User: The target is an N-acetyltransferase from Lactobacillus.

Target sequence: MYNPQDPHQFFETYDNNDVLVCRWTMDQIDRKDGTVWVMNHFFFVPTEDSKKSMPRLLDDEMDTVLDIAKESGYPIWPLDPLIIDYFEKHPEFHQIWYHRPFKR

Starting antibody Fv, numbered sequentially along each chain: VH: QVQLVQSGAEVKKPGASVKVSCKGSGYTFTDYTMHWVRQAPGQRLEWIGEILPSRGKAYYNQKFKGRVTLTVDISASTAYMELSSLRSEDTAVYYCARGNEPYRPKGGLAVWGQGTLVTVSS VL: DVVMTQSPLSLPVTPGEPASISCRSSQSLELLYGSIWLNWYLQKPGQSPQLLIYGASNRASGVPDRFSGSGSGTDFTLKISRVEAEDVGVYYCMQNLVPPHTFGQGTKVEIK

Predicted complex (target, then binder):
Amino acid sequence: MYNPQDPHQFFETYDNNDVLVCRWTMDQIDRKDGTVWVMNHFFFVPTEDSKKSMPRLLDDEMDTVLDIAKESGYPIWPLDPLIIDYFEKHPEFHQIWYHRPFKR
Amino acid sequence: QVQLVQSGAEVKKPGASVKVSCKGSGYTFTDYTMHWVRQAPGQRLEWIGEILPSRGKAYYNQKFKGRVTLTVDISASTAYMELSSLRSEDTAVYYCARGNEPYRPKGGLAVWGQGTLVTVSS
Amino acid sequence: DVVMTQSPLSLPVTPGEPASISCRSSQSLELLYGSIWLNWYLQKPGQSPQLLIYGASNRASGVPDRFSGSGSGTDFTLKISRVEAEDVGVYYCMQNLVPPHTFGQGTKVEIK
């Protein structure tokens, strides 16, 4: 659950059998041009059930990321490969992408 | 011109420590990850770890955990790798390398230092 | 650790002819939405490695277009359409998806 008083956010998601499906973090850091959320850890546990639902699960987790960026006013600096993969293909996340590295 | 310039060759005895420096110039030091890679004679390249200078946060190959420490001095645009409890099998050329693109790790290691030979012998 | 396996390990070539190097990973380097975390390097004799290809198929700045990369999942290929004498050295594939980042054994390309 998001806690606006904590610069180090940690999330876990479990399936209907209480088995861990994913966990991920958001950490605030101060840059010369403002505070940003760093996303450097996204762990997805591949099971038969989670593989089937992964696109929808990932959409749900990223909706939470978008909400946190909107509420805090801080952009996201994605360093984790899975998050980068997602952001590249989902244009609605480009506007919260801290210094989006594009076509250079 | 983007450059990574490393400290000079070192000769060490087993059990000692070595600290290799890597000074970056021609770019914004805190915008890129810095990686360390070594190559023992006749062997493949081996990733040691990486550090994100803006956070000072380092990630290590578990093979070296407990013996390697990565640090940065942002004001000097310099990264450091310290390897302790040296053994003869640590004899290698040690490289620093910077990512291809600012702000993310994708794109591979585009800029390499000249390498620092560390020799461990009795 | 993700194991990277190159083939061949030694590749004698005649200038002007094509060359091909294979790299296989022990797990997929391609993520759900298509990004690929496979790079190629050339280490010329006595030099530091230089980046050739990133993301399996993107040439790094300054790399001649005779170098091309392809592949997906676990199987990747580097091709040199017309080998030149300056292309000699050891070629490495590398994955940067899962720490520890790992390199292949290397493929030594030399003029025969």

Model: Every structure and outcome here is a computed prediction, not a measurement.

User: The first round changes heavy leucine 52 to tyrosine, heavy proline 102 to glutamate and light tyrosine 33 to phenylalanine. What happens?

Model: Heavy Leu52 rests on target Leu79, while heavy Pro102 has no lasting contact. Light Tyr33 lies against target Asp85, Tyr86, Lys89 and His90, with a backbone hydrogen bond to Asp85. Predicted affinity is lower, so the starting design remains the baseline. The variant has no reliable modelled placement, and the three mutations' effects cannot be separated.

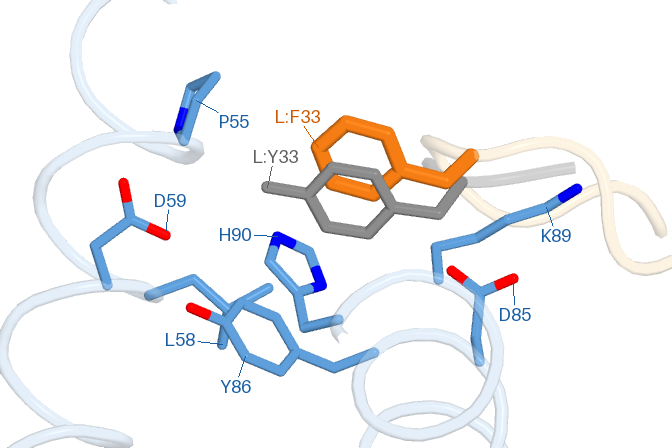
Light tyrosine 33 to phenylalanine overlaid on the baseline pose, with the old side chain gray, the new one orange and target residues, including Asp85, Tyr86 and Lys89, blue. In every panel, a dashed line is a polar contact in that particular model; the discussion ignores those that don't recur across predictions.

User: What about light leucine 32 to aspartate?

Model: Light Leu32 touches target Pro55, and its backbone hydrogen-bonds to target Asp85. The mutation lowers predicted affinity and is dropped. The new contacts are uncertain, but aspartate probably gives up nonpolar packing while bringing a negative charge near that of target Asp85.

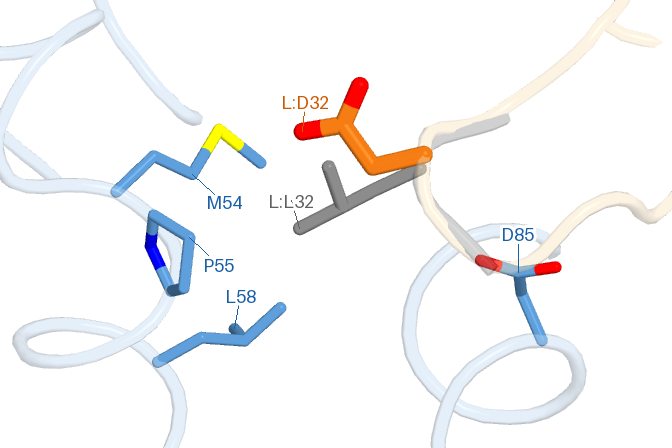
Light leucine 32 to aspartate, overlaid on the baseline pose beside target Met54, Pro55 and Asp85.

User: And heavy serine 54 to isoleucine?

Model: Heavy Ser54 sits against target Arg31. With isoleucine, predicted affinity is lower, so serine stays. No dependable complex emerges, though a larger, branched side chain may fit poorly in this part of CDR-H2.

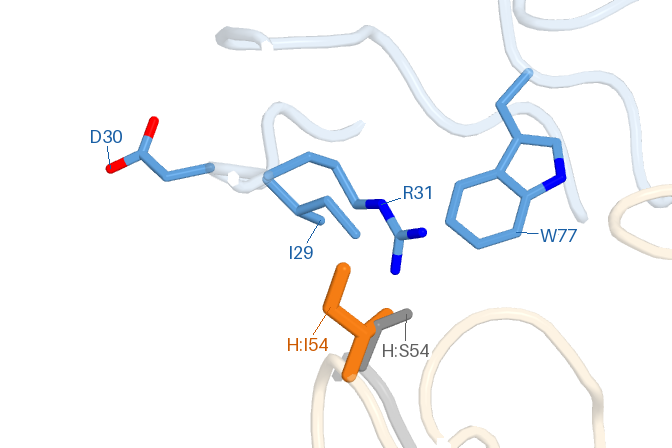
Heavy serine 54 to isoleucine, superimposed on the baseline pose near target Ile29, Arg31 and Trp77.

User: How do heavy tyrosine 103 to arginine, heavy proline 105 to isoleucine and light serine 35 to glutamate fare together?

Model: Heavy Tyr103 contacts target Trp77, Tyr98 and His99, with a backbone hydrogen bond to Trp77. Heavy Pro105 meets target Leu79 and Ile84, and light Ser35 bonds to target Asp85 through both backbone and side chain. The combination has lower predicted affinity and is set aside. Its geometry is unresolved. Glutamate beside target Asp85 could be repulsive, but this round isolates no single cause.

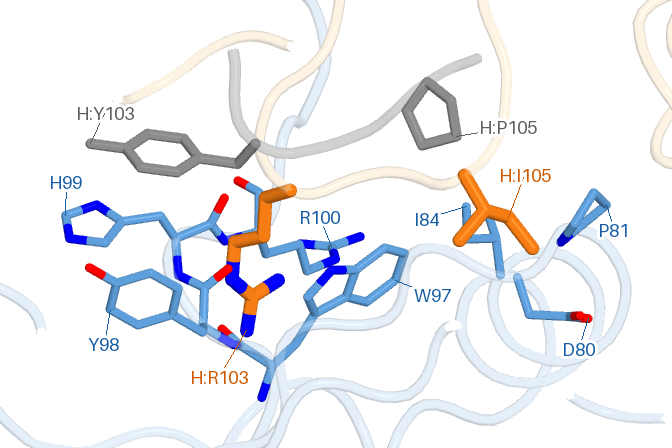
Heavy tyrosine 103 to arginine and proline 105 to isoleucine, overlaid on the baseline pose near target Ile84, Tyr98 and His99.

User: What does light tryptophan 37 to tyrosine do?

Model: Light Trp37 covers target Pro81 and Ile84. Predicted affinity comes out lower, and the baseline stands. The tyrosine's contacts cannot be trusted, but its single ring plausibly covers less of this nonpolar helical surface than tryptophan's two.

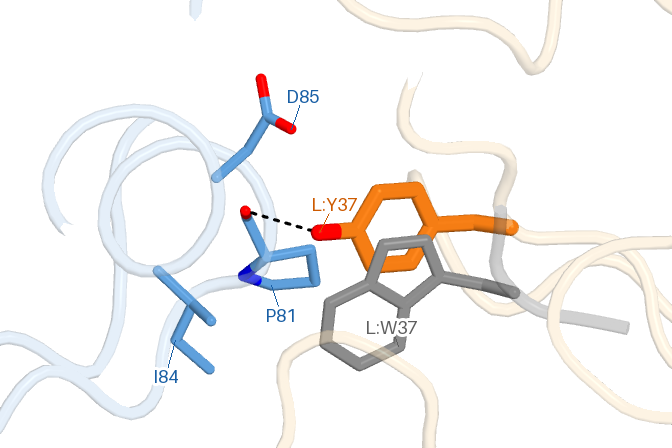
Light tryptophan 37 to tyrosine, with target Pro81, Ile84 and Asp85.

User: How about light leucine 97 to phenylalanine?

Model: Light Leu97, in CDR-L3, leans on target Pro81. Phenylalanine gives lower predicted affinity and is not kept. Without a settled placement, crowding by the rigid ring is only a possible explanation.

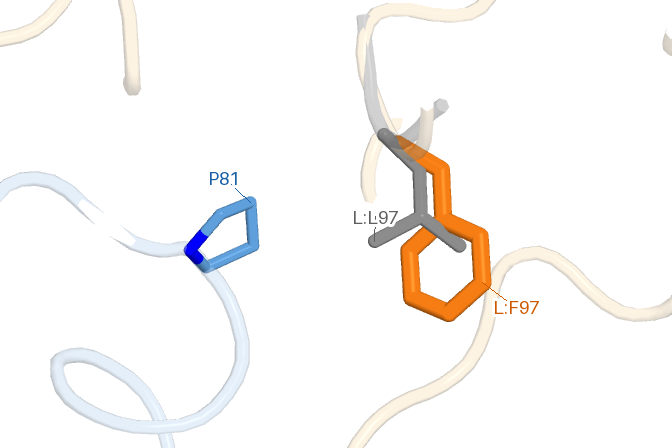
Light leucine 97 to phenylalanine, superimposed on the baseline pose beside target Pro81.

User: What follows from heavy lysine 57 to leucine?

Model: Heavy Lys57, in CDR-H2, makes no consistent contact with the target. Predicted affinity is much higher, and this variant becomes the baseline. Heavy Leu57 settles against target Asp27 and Ile29, while heavy Ser54 loses touch with target Arg31. Leucine likely suits this strand because it can bury nonpolar surface against the isoleucine, whereas a flexible, charged lysine tends to stay in water.

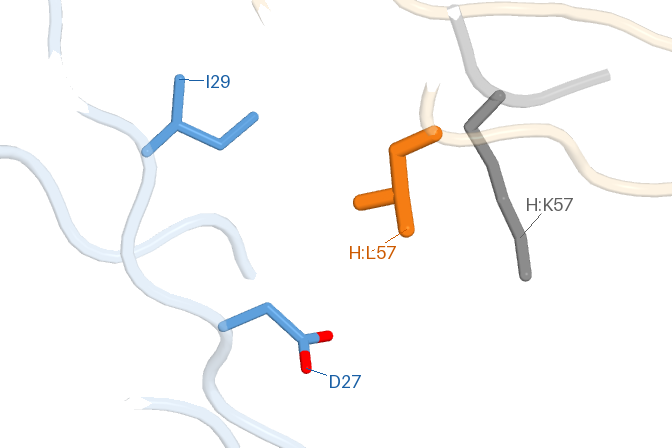
Heavy lysine 57 to leucine, with target Asp27 and Ile29.

User: On that baseline, what about heavy proline 105 to isoleucine alone?

Model: Heavy Pro105, in CDR-H3, nestles against target Leu79 and Ile84. Predicted affinity is much lower, so proline is retained. The variant cannot be placed with confidence. Since isoleucine is also nonpolar, proline's compact shape or its restraint on the backbone is probably what matters.

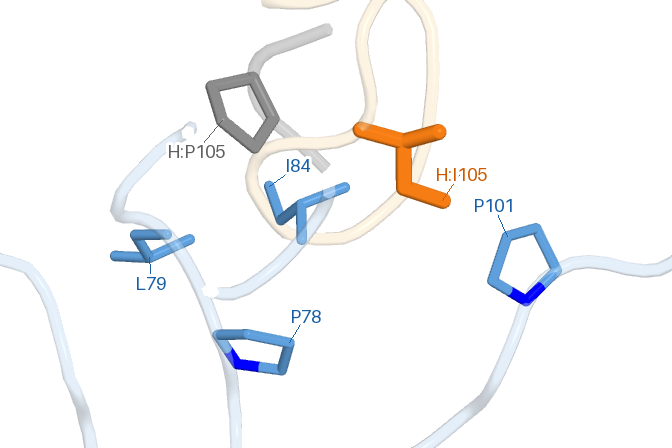
Heavy proline 105 to isoleucine, overlaid on the baseline pose near target Pro78, Leu79 and Ile84.

User: And heavy tyrosine 103 to phenylalanine?

Model: Heavy Tyr103 lies among target Trp77, Tyr98 and His99, its backbone bonded to Trp77. Predicted affinity is essentially unchanged, and the baseline keeps tyrosine. Phenylalanine preserves all these contacts, suggesting that the hydroxyl adds little.

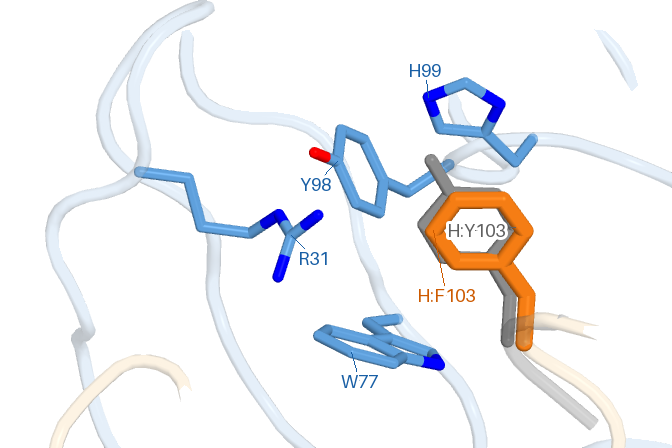
Heavy tyrosine 103 to phenylalanine, with target Trp77, Tyr98 and His99.

User: What happens with light leucine 31 to tyrosine?

Model: Light Leu31 fits against target Pro81, Leu82 and Asp85. The result is far lower predicted affinity, so leucine stays. No reliable arrangement is predicted. The longer aromatic side chain may push CDR-L1 away from the helix to which it hydrogen-bonds.

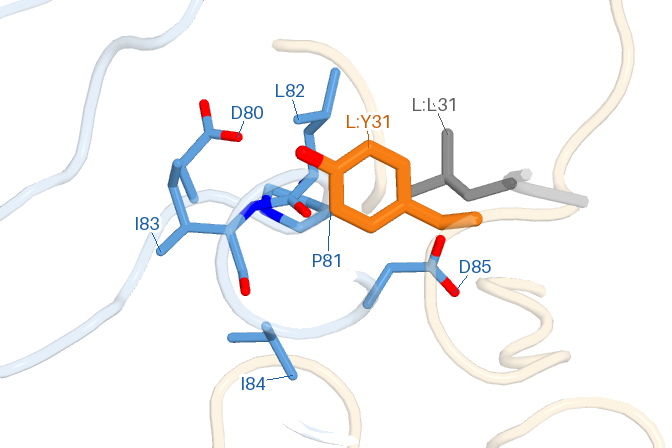
Light leucine 31 to tyrosine, superimposed on the baseline pose near target Pro81, Leu82 and Asp85.

User: How does light tryptophan 37 to tyrosine fare with heavy Leu57 present?

Model: Light Trp37 again starts against target Pro81 and Ile84. Predicted affinity is much lower than the baseline's, and the mutation is discarded. The new contacts are again uncertain. Losing in both backgrounds suggests that this patch needs tryptophan's breadth and that being aromatic is not enough.

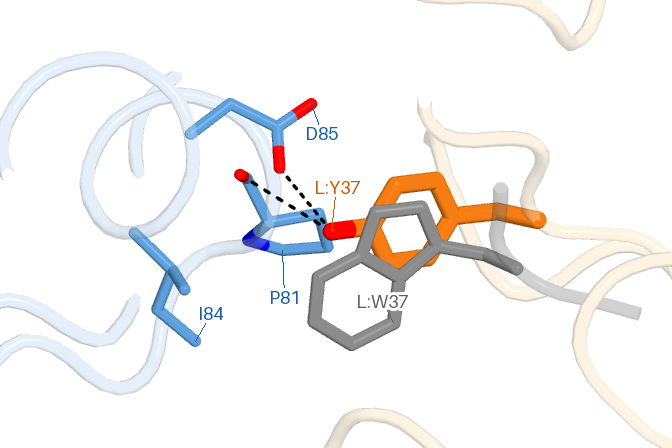
Light tryptophan 37 to tyrosine, beside target Pro81, Ile84 and Asp85.

User: What about heavy proline 105 to methionine?

Model: Heavy Pro105 spans target Leu79 and Ile84. Methionine leaves predicted affinity much lower and is not carried forward. The modelled complex is unreliable. A flexible nonpolar replacement fares poorly just as a branched one does, which supports the idea that proline shapes the loop.

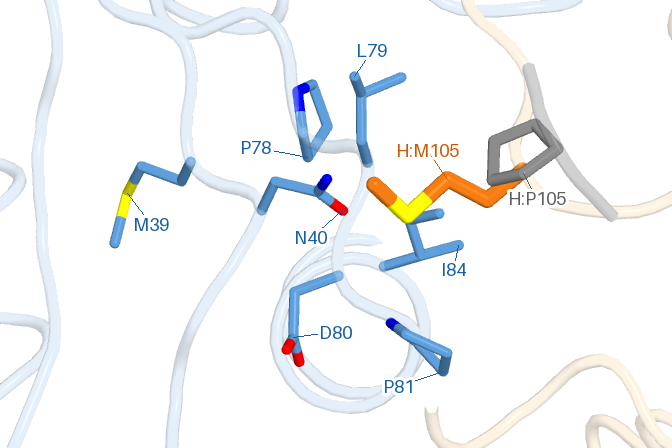
Heavy proline 105 to methionine, overlaid on the baseline pose near target Leu79, Pro81 and Ile84.

User: And heavy arginine 104 to serine?

Model: Heavy Arg104 rests against target Pro101. Predicted affinity is higher, so serine joins heavy Leu57 in the baseline. Heavy Ser104 has no persistent target contact, so contacts do not explain the gain. Perhaps removing bulk or positive charge lets CDR-H3 sit more comfortably.

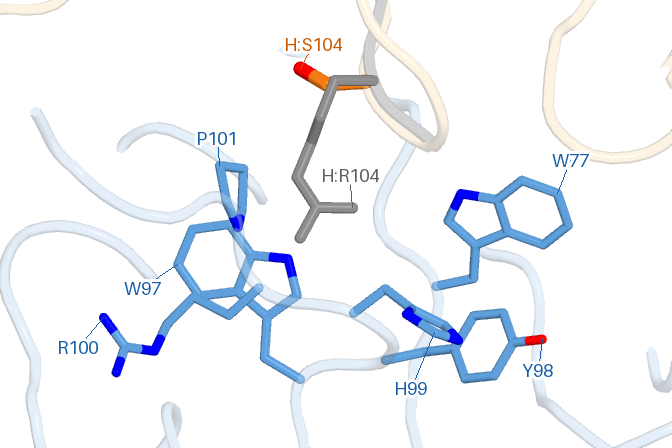
Heavy arginine 104 to serine, with target His99, Arg100 and Pro101.

User: What does heavy leucine 52 to isoleucine do?

Model: In this baseline, heavy Leu52 touches target Ile29, Val38, Trp77 and Leu79. Predicted affinity stays about level, and leucine remains. Isoleucine keeps only target Trp77 and Leu79, and heavy Lys106 comes near the like-charged target Lys103. Those changes look unfavorable, so the contacts do not account for the tie, but the position seems to tolerate either isomer.

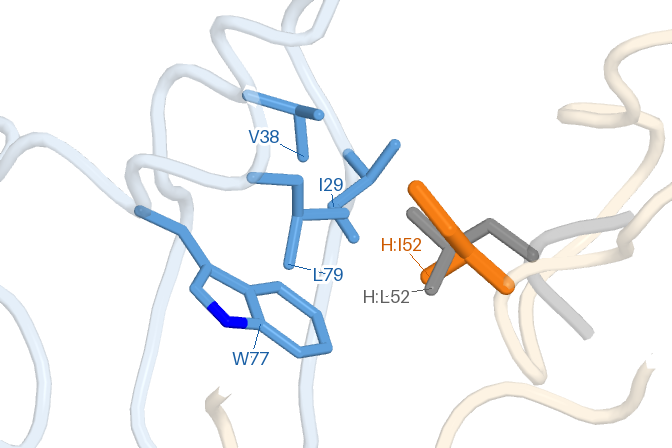
Heavy leucine 52 to isoleucine, with target Ile29, Val38, Trp77 and Leu79.

User: This round combines three heavy mutations: arginine 55 to phenylalanine, tyrosine 59 to arginine and tyrosine 103 to arginine. How does it go?

Model: Heavy Arg55 touches target Ile29 and hydrogen-bonds to the backbone of target Gln28. Heavy Tyr59 lies on target Asn40 and His41, and heavy Tyr103 engages target Trp77, Tyr98 and His99. Together the mutations give higher predicted affinity, and all three enter the baseline.

Heavy Phe55 spreads over target Asp27, Ile29, Val38 and Asn40. Heavy Arg59 hydrogen-bonds to the backbone and side chain of target Asn40. Heavy Arg103 keeps the tyrosine's contacts and adds a hydrogen bond to the backbone of target His99. Elsewhere, heavy Ser54 gains target Trp77 and light Leu32 gains target Met54, while heavy Thr30 loses its bond to target Arg31 and heavy Leu52 leaves target Val38.

Broader packing on the strands and the arginines' hydrogen bonds could each help, but none can be credited alone. Heavy Arg103 also appears in the fourth round, which suggests that the loss there comes from its companions.

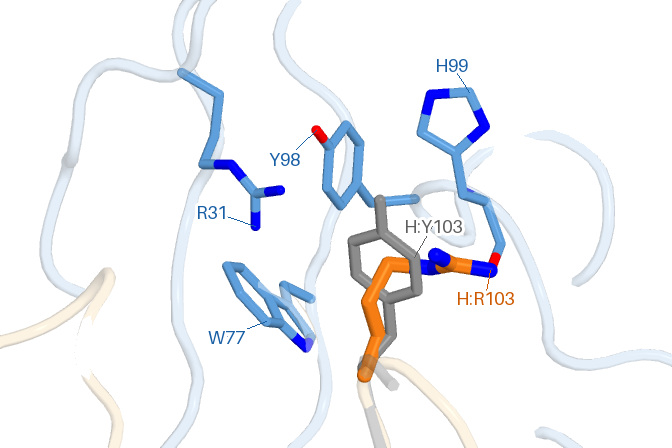
Heavy tyrosine 103 to arginine, with target Trp77, Tyr98 and His99.

User: What about heavy arginine 103 to proline, heavy serine 104 to asparagine and light tyrosine 33 to asparagine?

Model: Heavy Arg103 bonds to target Trp77 and His99 and touches Tyr98, while heavy Ser104 only grazes target Ile84 and Pro101. Light Tyr33 lies along target Asp85, Tyr86, Lys89 and His90. Predicted affinity is far lower, and the baseline holds. No trustworthy placement results. Proline could distort CDR-H3 and light Asn33 could forfeit the ring's packing, but their shares are unknown.

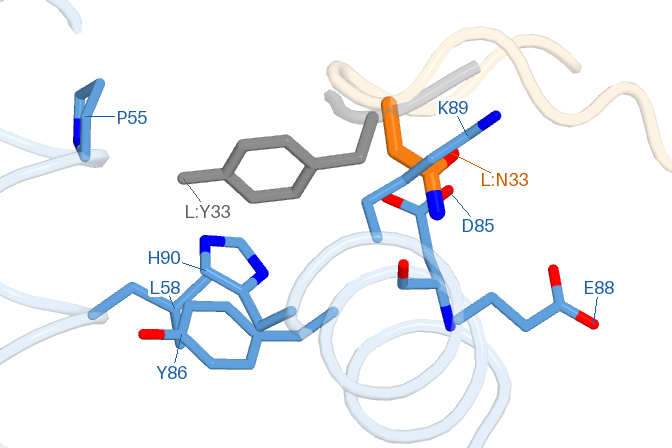
Light tyrosine 33 to asparagine, superimposed on the baseline pose near target Asp85, Tyr86, Lys89 and His90.

User: And light tyrosine 33 to lysine by itself?

Model: Light Tyr33 contacts target Asp85, Tyr86, Lys89 and His90, and its backbone bonds to Asp85. Lysine makes predicted affinity much lower, so tyrosine stays. Light Lys33 merely brushes target Lys89. Light Leu32 and Gly34 lose their backbone bonds to target Asp85, and light Leu32 also leaves target Pro55, although light Leu31 gains target Leu82. The ring probably braces the whole loop, which a flexible lysine near another positive charge does poorly.

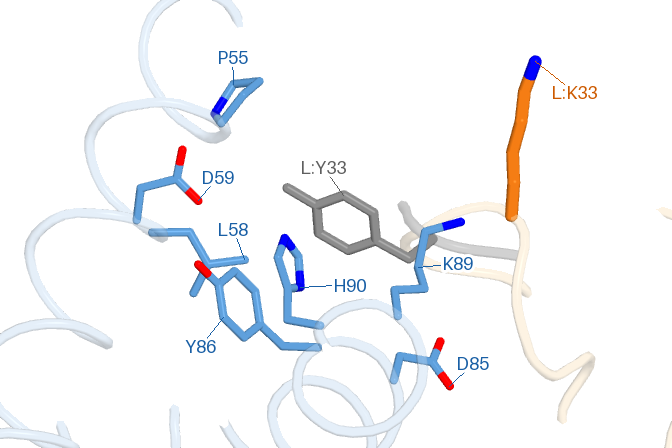
Light tyrosine 33 to lysine, with target Pro55, Asp85, Tyr86 and Lys89.

User: Which design comes out best overall?

Model: It is the baseline from the fifteenth round, with five heavy mutations: arginine 55 to phenylalanine, lysine 57 to leucine, tyrosine 59 to arginine, tyrosine 103 to arginine and arginine 104 to serine. The light chain is unchanged. Its predicted affinity is much higher than the starting design's, and its interface is modelled with confidence.

Its sequence is: VH: QVQLVQSGAEVKKPGASVKVSCKGSGYTFTDYTMHWVRQAPGQRLEWIGEILPSFGLARYNQKFKGRVTLTVDISASTAYMELSSLRSEDTAVYYCARGNEPRSPKGGLAVWGQGTLVTVSS VL: DVVMTQSPLSLPVTPGEPASISCRSSQSLELLYGSIWLNWYLQKPGQSPQLLIYGASNRASGVPDRFSGSGSGTDFTLKISRVEAEDVGVYYCMQNLVPPHTFGQGTKVEIK

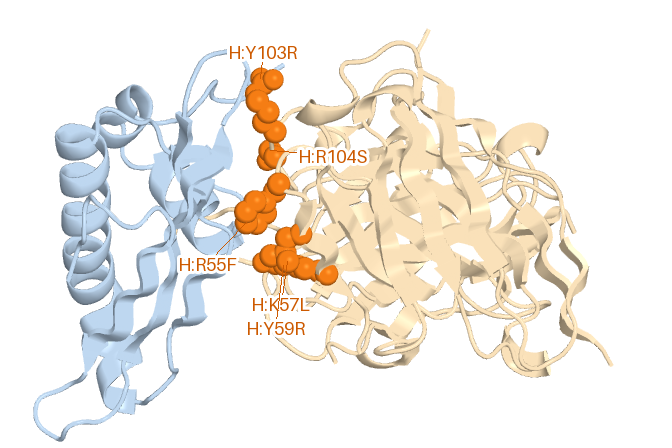
The whole final complex, with the target pale blue, the binder pale orange and side chains that differ from the start as orange spheres.

User: What does this target want from a binder?

Model: The predictions favor a close light-chain fit around target Pro81 through His90. Light positions 32 to 35 hold target Asp85 through backbone hydrogen bonds, joined by the hydroxyl of light Ser35. Around them, the preferred light residues are leucines at 31, 32 and 97, tyrosine at 33 and tryptophan at 37.

On the heavy chain, they favor nonpolar side chains near target Ile29. Heavy Leu57 gives the clearest single gain, although it is not among the final model's contacts, where heavy Phe55 covers that patch. Heavy Phe55 and the hydrogen-bonding Arg59 and Arg103 are supported only as a set. CDR-H3 does best with a small serine at 104 and proline at 105. Heavy Asp31 and Lys106 form salt bridges with target Arg31 and Glu88, respectively, though neither is varied.

The predictions leave some freedom at heavy 52 and 103. They disfavor replacing heavy Pro105, shrinking light Trp37, adding bulk at light 31, light 97 or heavy 54, and placing aspartate at light 32 or lysine at light 33.